Minibinder design against a bacterial nucleotidyltransferase

The starting design was a 76-residue, three-helix minibinder that laid its second and third helices across a mostly helical face of a bacterial nucleotidyltransferase. All structures and binding outcomes here were predicted computationally, not measured.

Target sequence: MNDKLELLTGDFERASLQLRKALQQPKDEFVRDSAIQRFEFTFELFWKVLKEFALKEGLDPRSPRSSIGTALELGVIRDEMLFLKMLESRNLASHTYLEENAEDIYAELPAFLEAMCTAVSAIKQIRERREKRSQRNG

Starting design: MSEEEMRKIKDELVAEIEKAVEEGVPDEEFSRVVEEAQEKMFKLYDENMNDVAAELVYEFLAAAKELMRKYKKKKQ

Predicted complex (target, then binder):
Amino acid sequence: MNDKLELLTGDFERASLQLRKALQQPKDEFVRDSAIQRFEFTFELFWKVLKEFALKEGLDPRSPRSSIGTALELGVIRDEMLFLKMLESRNLASHTYLEENAEDIYAELPAFLEAMCTAVSAIKQIRERREKRSQRNG
Amino acid sequence: MSEEEMRKIKDELVAEIEKAVEEGVPDEEFSRVVEEAQEKMFKLYDENMNDVAAELVYEFLAAAKELMRKYKKKKQ
Repeated sequence: MNDKLELLTGDFERASLQLRKALQQPKDEFVRDSAIQRFEFTFELFWKVLKEFALKEGLDPRSPRSSIGTALELGVIRDEMLFLKMLESRNLASHTYLEENAEDIYAELPAFLEAMCTAVSAIKQIRERREKRSQRNG
Repeated sequence: MSEEEMRKIKDELVAEIEKAVEEGVPDEEFSRVVEEAQEKMFKLYDENMNDVAAELVYEFLAAAKELMRKYKKKKQ
């Protein structure tokens, strides 16, 4: 059986690449909306990665907000306000038919993407270090 | 779950949003319909976690966005 954290991390990385590709396109209404859609899925996978990592650390967050909170507690993220804004933006994505919301969300996507990637990279590094210690101690 | 079964669920979720557009429901109700359909679509992905489910999420999000645009135009 595959480790759920590894499966989610792989899916997150694929989704983040799709978001990055969308952000590299010349902007128009359709590229903007496509990037927002890719952000919605990327963030969904991201908070589930945080949740699965927290479970391995003995915590059981059950929502995106609590997953961000435990990630802060575990030292995986530092900028709580950015991630809370990210969550707010995901919750507003269903209102992207309002032009003002779509533009506001799109403007933040590069920063959101980099923050998510940094957090997932931190998780991967923690796991790699633990695997090396386990091999030496075992 | 088979690809055919997952696609049928996705199509039904899109249809729920389309019905809300056609009926011209109030903004708050429309937002709720979209949010609930999206949550169900993400649950479908979570229960299957494969490339087919992932592609269906992207298809759903694209269809939902087009319906949001139709809703906006209808409300103008």

Binder residues F42, A54, V57 and Y58 gathered around the target's F41. At one end, binder Y45 hydrogen-bonded to target D11, and binder D46 and D51 formed salt bridges with target K48 and R14. At the other, binder K65, M68 and R69 reached the target's T96, Y97 and F30. Each candidate was made from, and compared with, the parent sequence, meaning the best design up to that point. Substitutions always refer to the binder.

L61S was predicted to diminish binding. The leucine on helix 3 had rested against target Q37, and with serine the complex could not be placed reliably. A small polar side chain probably left too little surface there. The starting design remained the parent sequence.

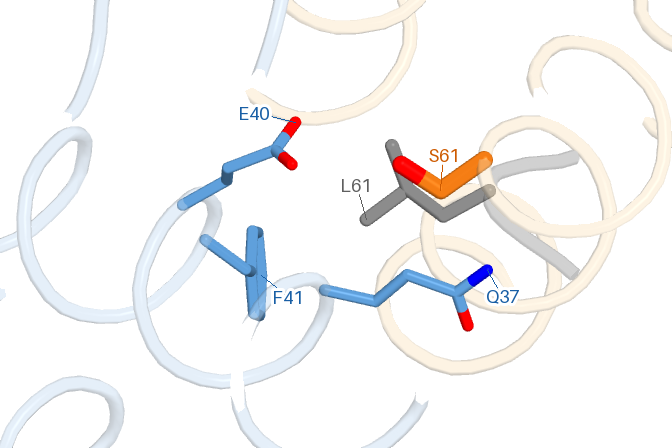
L61S beside target Q37, E40 and F41, with the old side chain in gray, the new one in orange and target residues in blue. These views use one predicted model apiece and draw its polar contacts as dashes; the text follows the consensus of the predictions, so the two can differ.

Y58F+K65A scored far above the parent sequence and replaced it. The binder shifted, and the ring at helix 3 position 58 left target R38 for R14, A15 and Q18 while staying on F41. Farther along the helix, A65 gave up the lysine's contact with target Q37 and hydrogen bond to T96, settling against F30. Binder E55 gained a salt bridge with target R14. Shedding a hydroxyl and a long charged chain may have allowed a closer fit, though neither substitution could be credited alone.

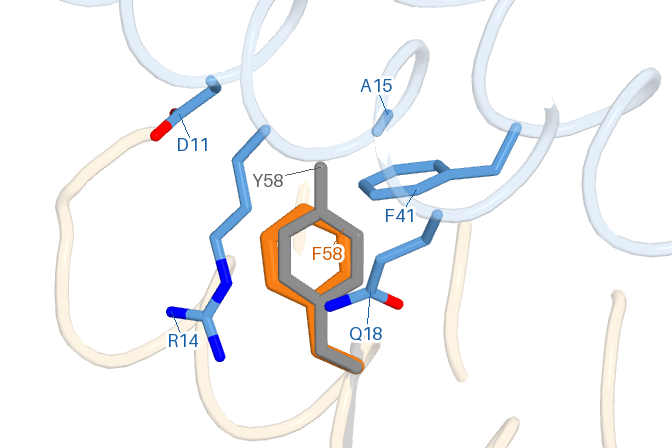
Y58F near target R14, A15, Q18 and F41, with the old binder overlaid on the new pose.

The predicted effect of F42V was positive, and it was carried forward. On helix 2, phenylalanine had touched target E40, F41 and E44, whereas valine touched only F41. Binder E28 also gained a hydrogen bond to target Y97. Taking a bulky ring away from two carboxylates may have let the helix sit more comfortably.

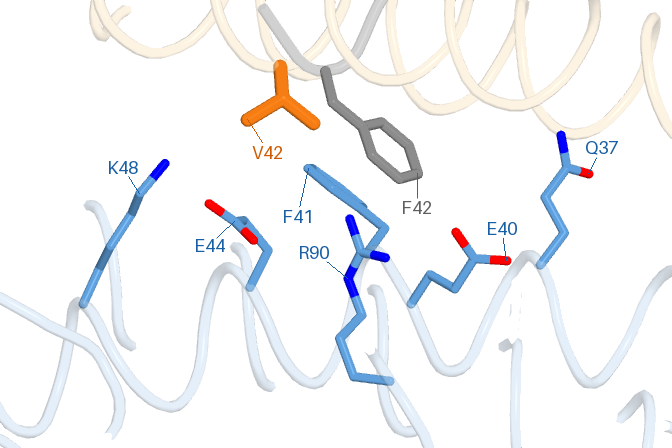
F42V with target E40, F41 and E44.

A54H was computed to be strongly unfavorable and was discarded. The helix 3 alanine had only grazed target D11. Histidine pressed against D11 and R14, while binder E28 lost hold of target Y97 at the far end. A rigid, polar ring may have fitted poorly enough to disturb distant contacts.

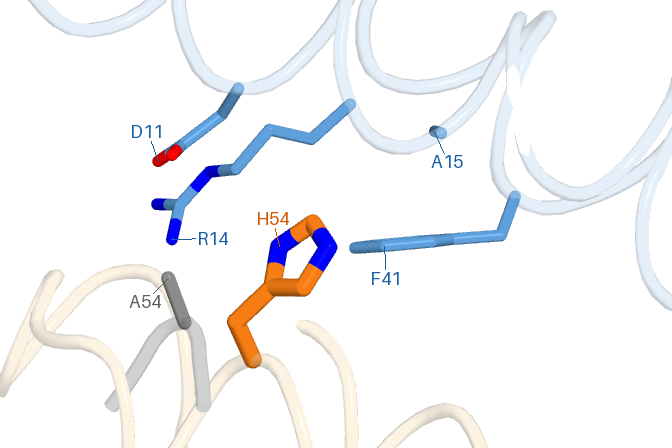
A54H with target D11, R14, A15 and F41.

I17L+F58Y+A64K scored far below the parent sequence. Position 17 on helix 1 had no consistent target contact with either side chain. On helix 3, tyrosine at 58 lost target R14, and K64 turned a glancing contact with target Q37 into a hydrogen bond and added a salt bridge to E40. The binder shifted, and its E28 and S31 left target Y97. The result agreed with a preference for phenylalanine at 58 without isolating it.

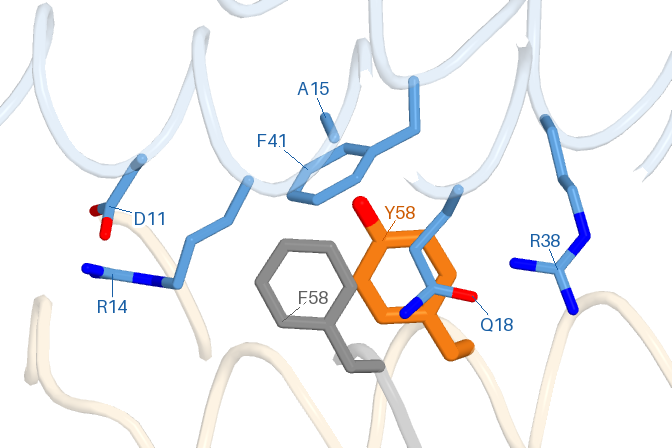
F58Y with target R14, A15, Q18 and F41.

E35Q left predicted binding essentially unchanged and was not kept. The helix 2 glutamate had lain close to the like-charged target E40. Glutamine hydrogen-bonded to that residue and still touched target S94. The apparent repulsion had presumably cost little.

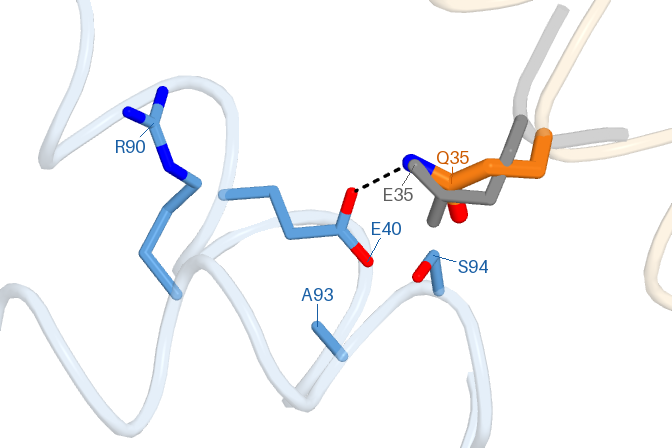
E35Q with target E40, R90 and S94.

For L61H, the predicted effect was negative. Histidine retained the leucine's contacts with target Q37 and F41 and also reached R38. As with serine, a polar side chain seemed a poor replacement for leucine, here probably because it offered a less hydrophobic partner to the target's aromatic ring.

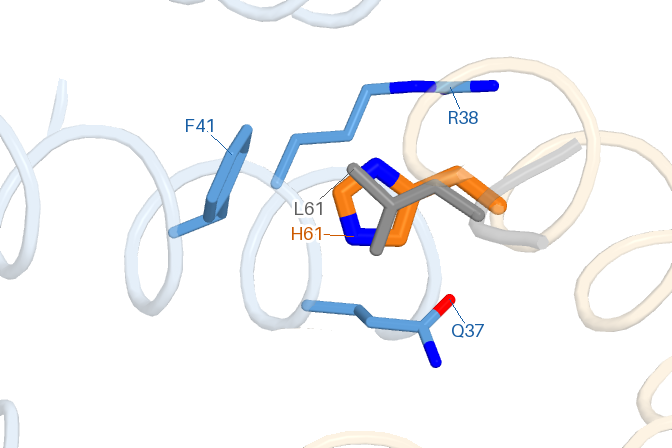
L61H with target Q37, R38 and F41.

Q38K+K72R was predicted to diminish binding sharply. On helix 2, K38 traded the glutamine's hydrogen bond to target Q37 for a salt bridge with E40. Near the end of helix 3, R72 kept the lysine's salt bridge to target D33, added one to E29 and touched Y97. However, the binder moved, separating its E28 from target Y97 and its E35 from target S94. The added charge pairs may not have repaid that rearrangement.

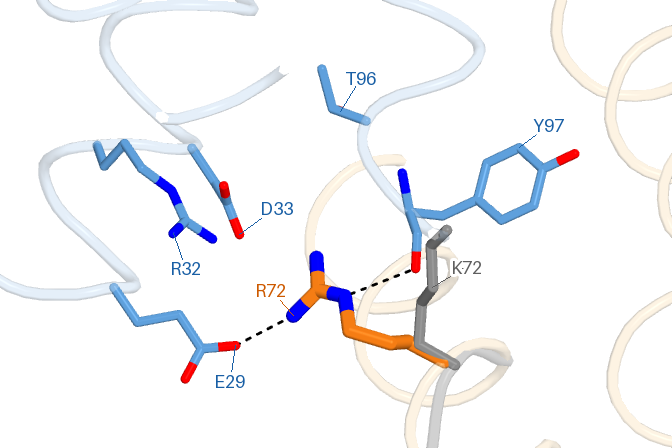
K72R near target E29, R32, D33 and Y97, with the old binder overlaid on the new pose.

Q38K+V42M also scored far below the parent sequence. K38 again exchanged the hydrogen bond to target Q37 for a salt bridge with E40, and methionine, like valine, lay against target F41 without reaching new partners. Binder E28 lost target Y97, binder M68 lost target D33, and binder D51 approached the like-charged target D11. These changes only partly explained so large a drop.

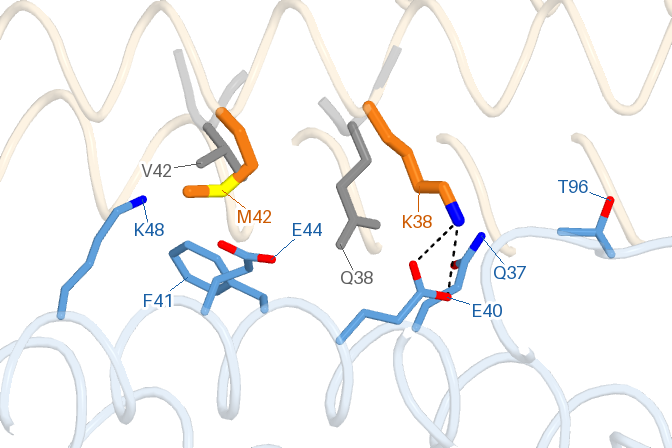
V42M and Q38K with target Q37, E40, F41 and E44.

F60Y+R69N was computed to be unfavorable. Both helix 3 positions kept their partners, with Y60 only skimming target Q37 and N69 lying on target F30. Elsewhere, binder V42 came off target F41 and binder E28 lost its hydrogen bond to target Y97. The local contacts did not show which substitution was responsible.

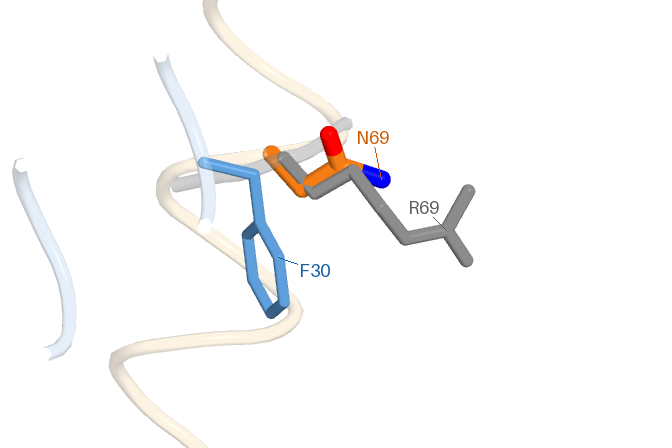
R69N beside target F30.

The predicted effect of Q38R+V42Y+A64I was strongly negative. R38 kept a hydrogen bond to target Q37 and added a salt bridge to E40, Y42 extended from target F41 to E44, and I64 made fuller contact with Q37 than alanine had. Binder E28 left target Y97. Restoring a ring at 42 may have undone the benefit of valine, although either of the other substitutions could have contributed.

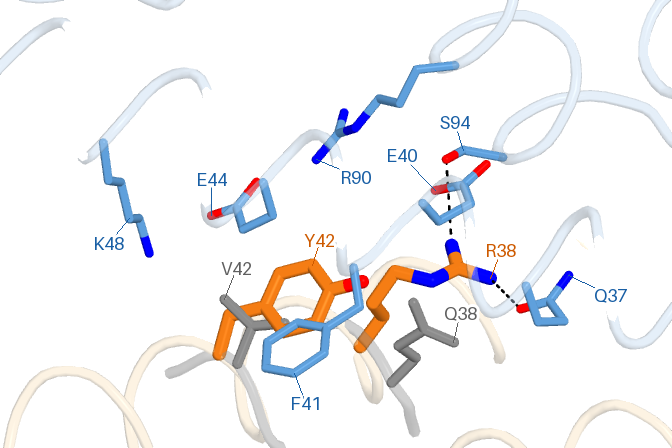
V42Y and Q38R with target Q37, E40, F41 and E44.

Q38L+Y45E scored far below the parent sequence, and no dependable binding arrangement emerged. Leucine could not supply the glutamine's hydrogen bond to target Q37. The helix 2 tyrosine had covered target L8, D11 and L45 and hydrogen-bonded to D11. Glutamate would put a negative charge beside that aspartate and the leucines, a plausible cause that was not tested alone.

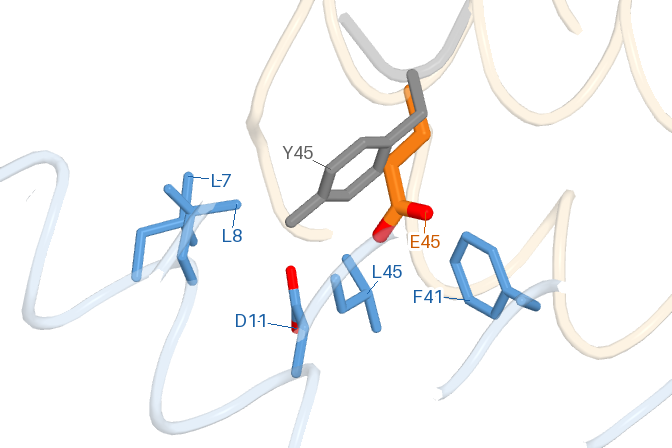
Y45E near target L8, D11 and L45, with the variant overlaid on the earlier design's pose.

S31I was predicted to diminish binding. Isoleucine touched target Y97 from helix 2, just as serine had. Binder K72 lost target E29, and binder D46 and D51 drew near the like-charged target E44 and D11. The branched side chain may have nudged the binder without gaining a partner.

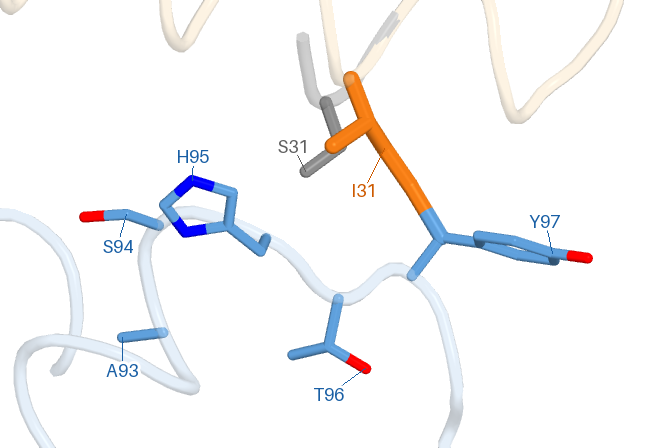
S31I with target H95, T96 and Y97.

L61F+R69K was computed to be highly unfavorable. F61 touched target Q37 and F41 as leucine had, and K69 stayed on target F30, but binder E28 and K72 lost their packing against target Y97 and E29. Phenylalanine may have been too bulky, although the lysine's share was unknown. Both substitutions were dropped.

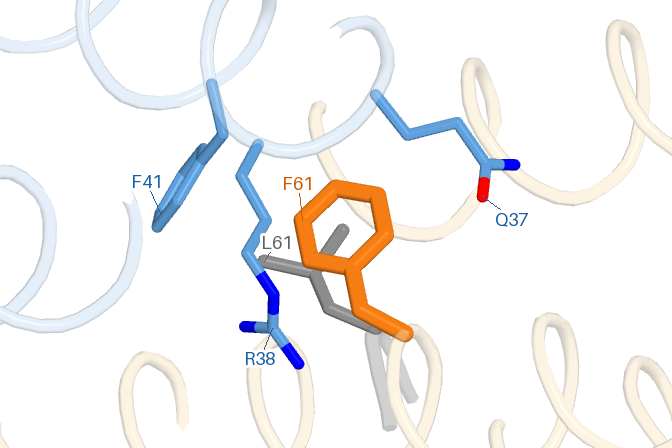
L61F with target Q37, R38 and F41.

Q38K+V42M+A54L was predicted to boost binding and became the parent sequence. Where alanine had just brushed target D11, L54 nestled against D11, R14 and F41. M42 now reached target E44 and K48 as well as F41, and K38 lay along target Q37 while pairing with E40. Binder D51 formed a salt bridge with target R14, although binder E28 lost its hydrogen bond to target Y97.

Because Q38K+V42M had scored far below the same parent sequence, A54L made the difference in this background. Leucine probably filled space beside target F41 that alanine left open and histidine had not reached.

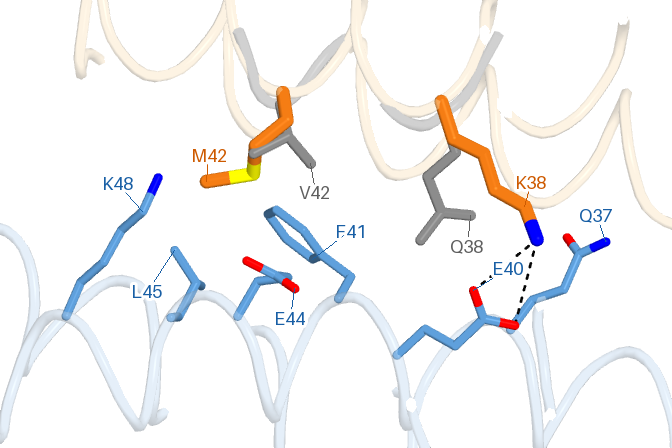
V42M and Q38K with target Q37, E40, F41, E44 and K48.

D27E+L54F+A65K scored far below the new parent sequence. On helix 2, E27 loosened the aspartate's contact with target Y97. F54 added target A15 to the leucine's partners, and K65 added target D33 to the alanine's F30 and S34. Meanwhile, binder F58 lost target R14 and binder M42 lost target K48. Crowding at 54 or 65 was a likely explanation, but the effects could not be separated.

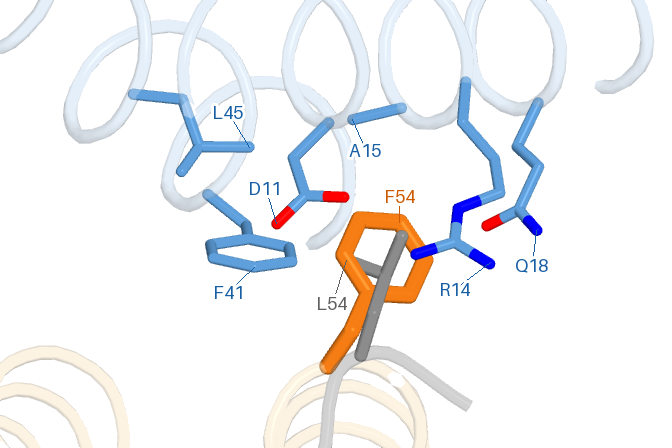
L54F with target D11, R14, A15 and F41.

With E55W, the predicted effect was negative. The helix 3 glutamate had formed a salt bridge with target R14, while tryptophan found no lasting partner. Binder F58 also lost R14, suggesting that the charge pair had helped hold the arginine against the ring.

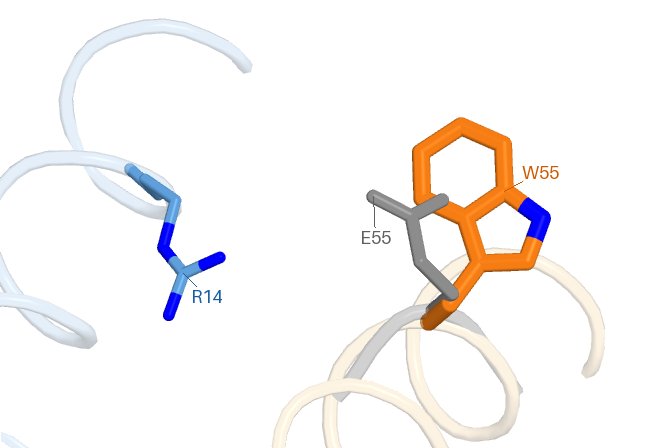
E55W beside target R14.

M49D was computed to be unfavorable. From the loop between helices 2 and 3, methionine had rested on target K4 and L8. Aspartate lost those contacts and sat near target D11, apparently exchanging hydrophobic packing for charge repulsion. It was not retained.

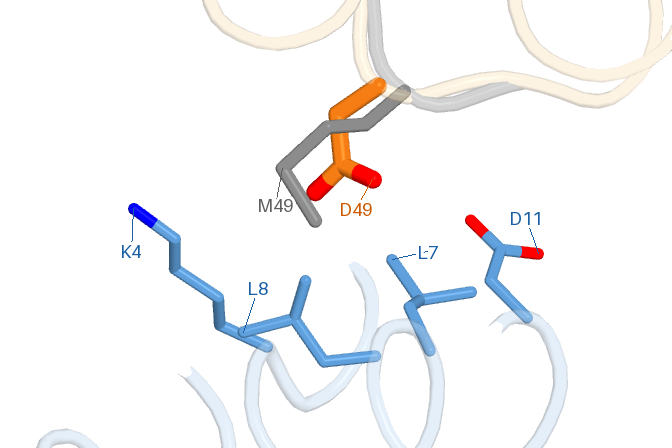
M49D with target K4, L8 and D11.

The best design overall came from Q38K+V42M+A54L and differed from the start by Q38K+F42M+A54L+Y58F+K65A. It scored far above the starting design, and its interface was predicted with confidence.

Final design: MSEEEMRKIKDELVAEIEKAVEEGVPDEEFSRVVEEAKEKMMKLYDENMNDVALELVFEFLAAAAELMRKYKKKKQ

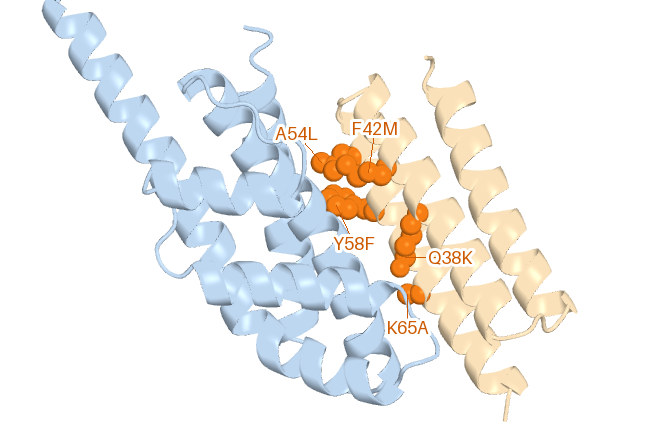
The final complex, with the target in pale blue, the binder in pale orange and side chains that differ from the start as orange spheres.

Overall, the predictions favored a hydrophobic cluster around target F41, formed by binder M42, L54, V57, F58 and L61. Leucine suited 54 and 61 better than the polar or aromatic alternatives tried. At 42, valine beat phenylalanine, while methionine and K38, the partner of target E40, were favored only together with L54. Phenylalanine at 58 and a small residue at 65, facing target F30, were supported as a pair.

Around that center, the favored design kept binder Y45 on target D11 and L45, hydrophobic M49 on target L8, and a small S31 by target Y97. Its acidic D51 and E55 paired with target R14, its D46 with target K48, and its K72 with target D33 and E99. The predictions argued against new acidic side chains near target D11, rings at 54 or 61, and assuming that extra salt bridges would make up for a poorer fit.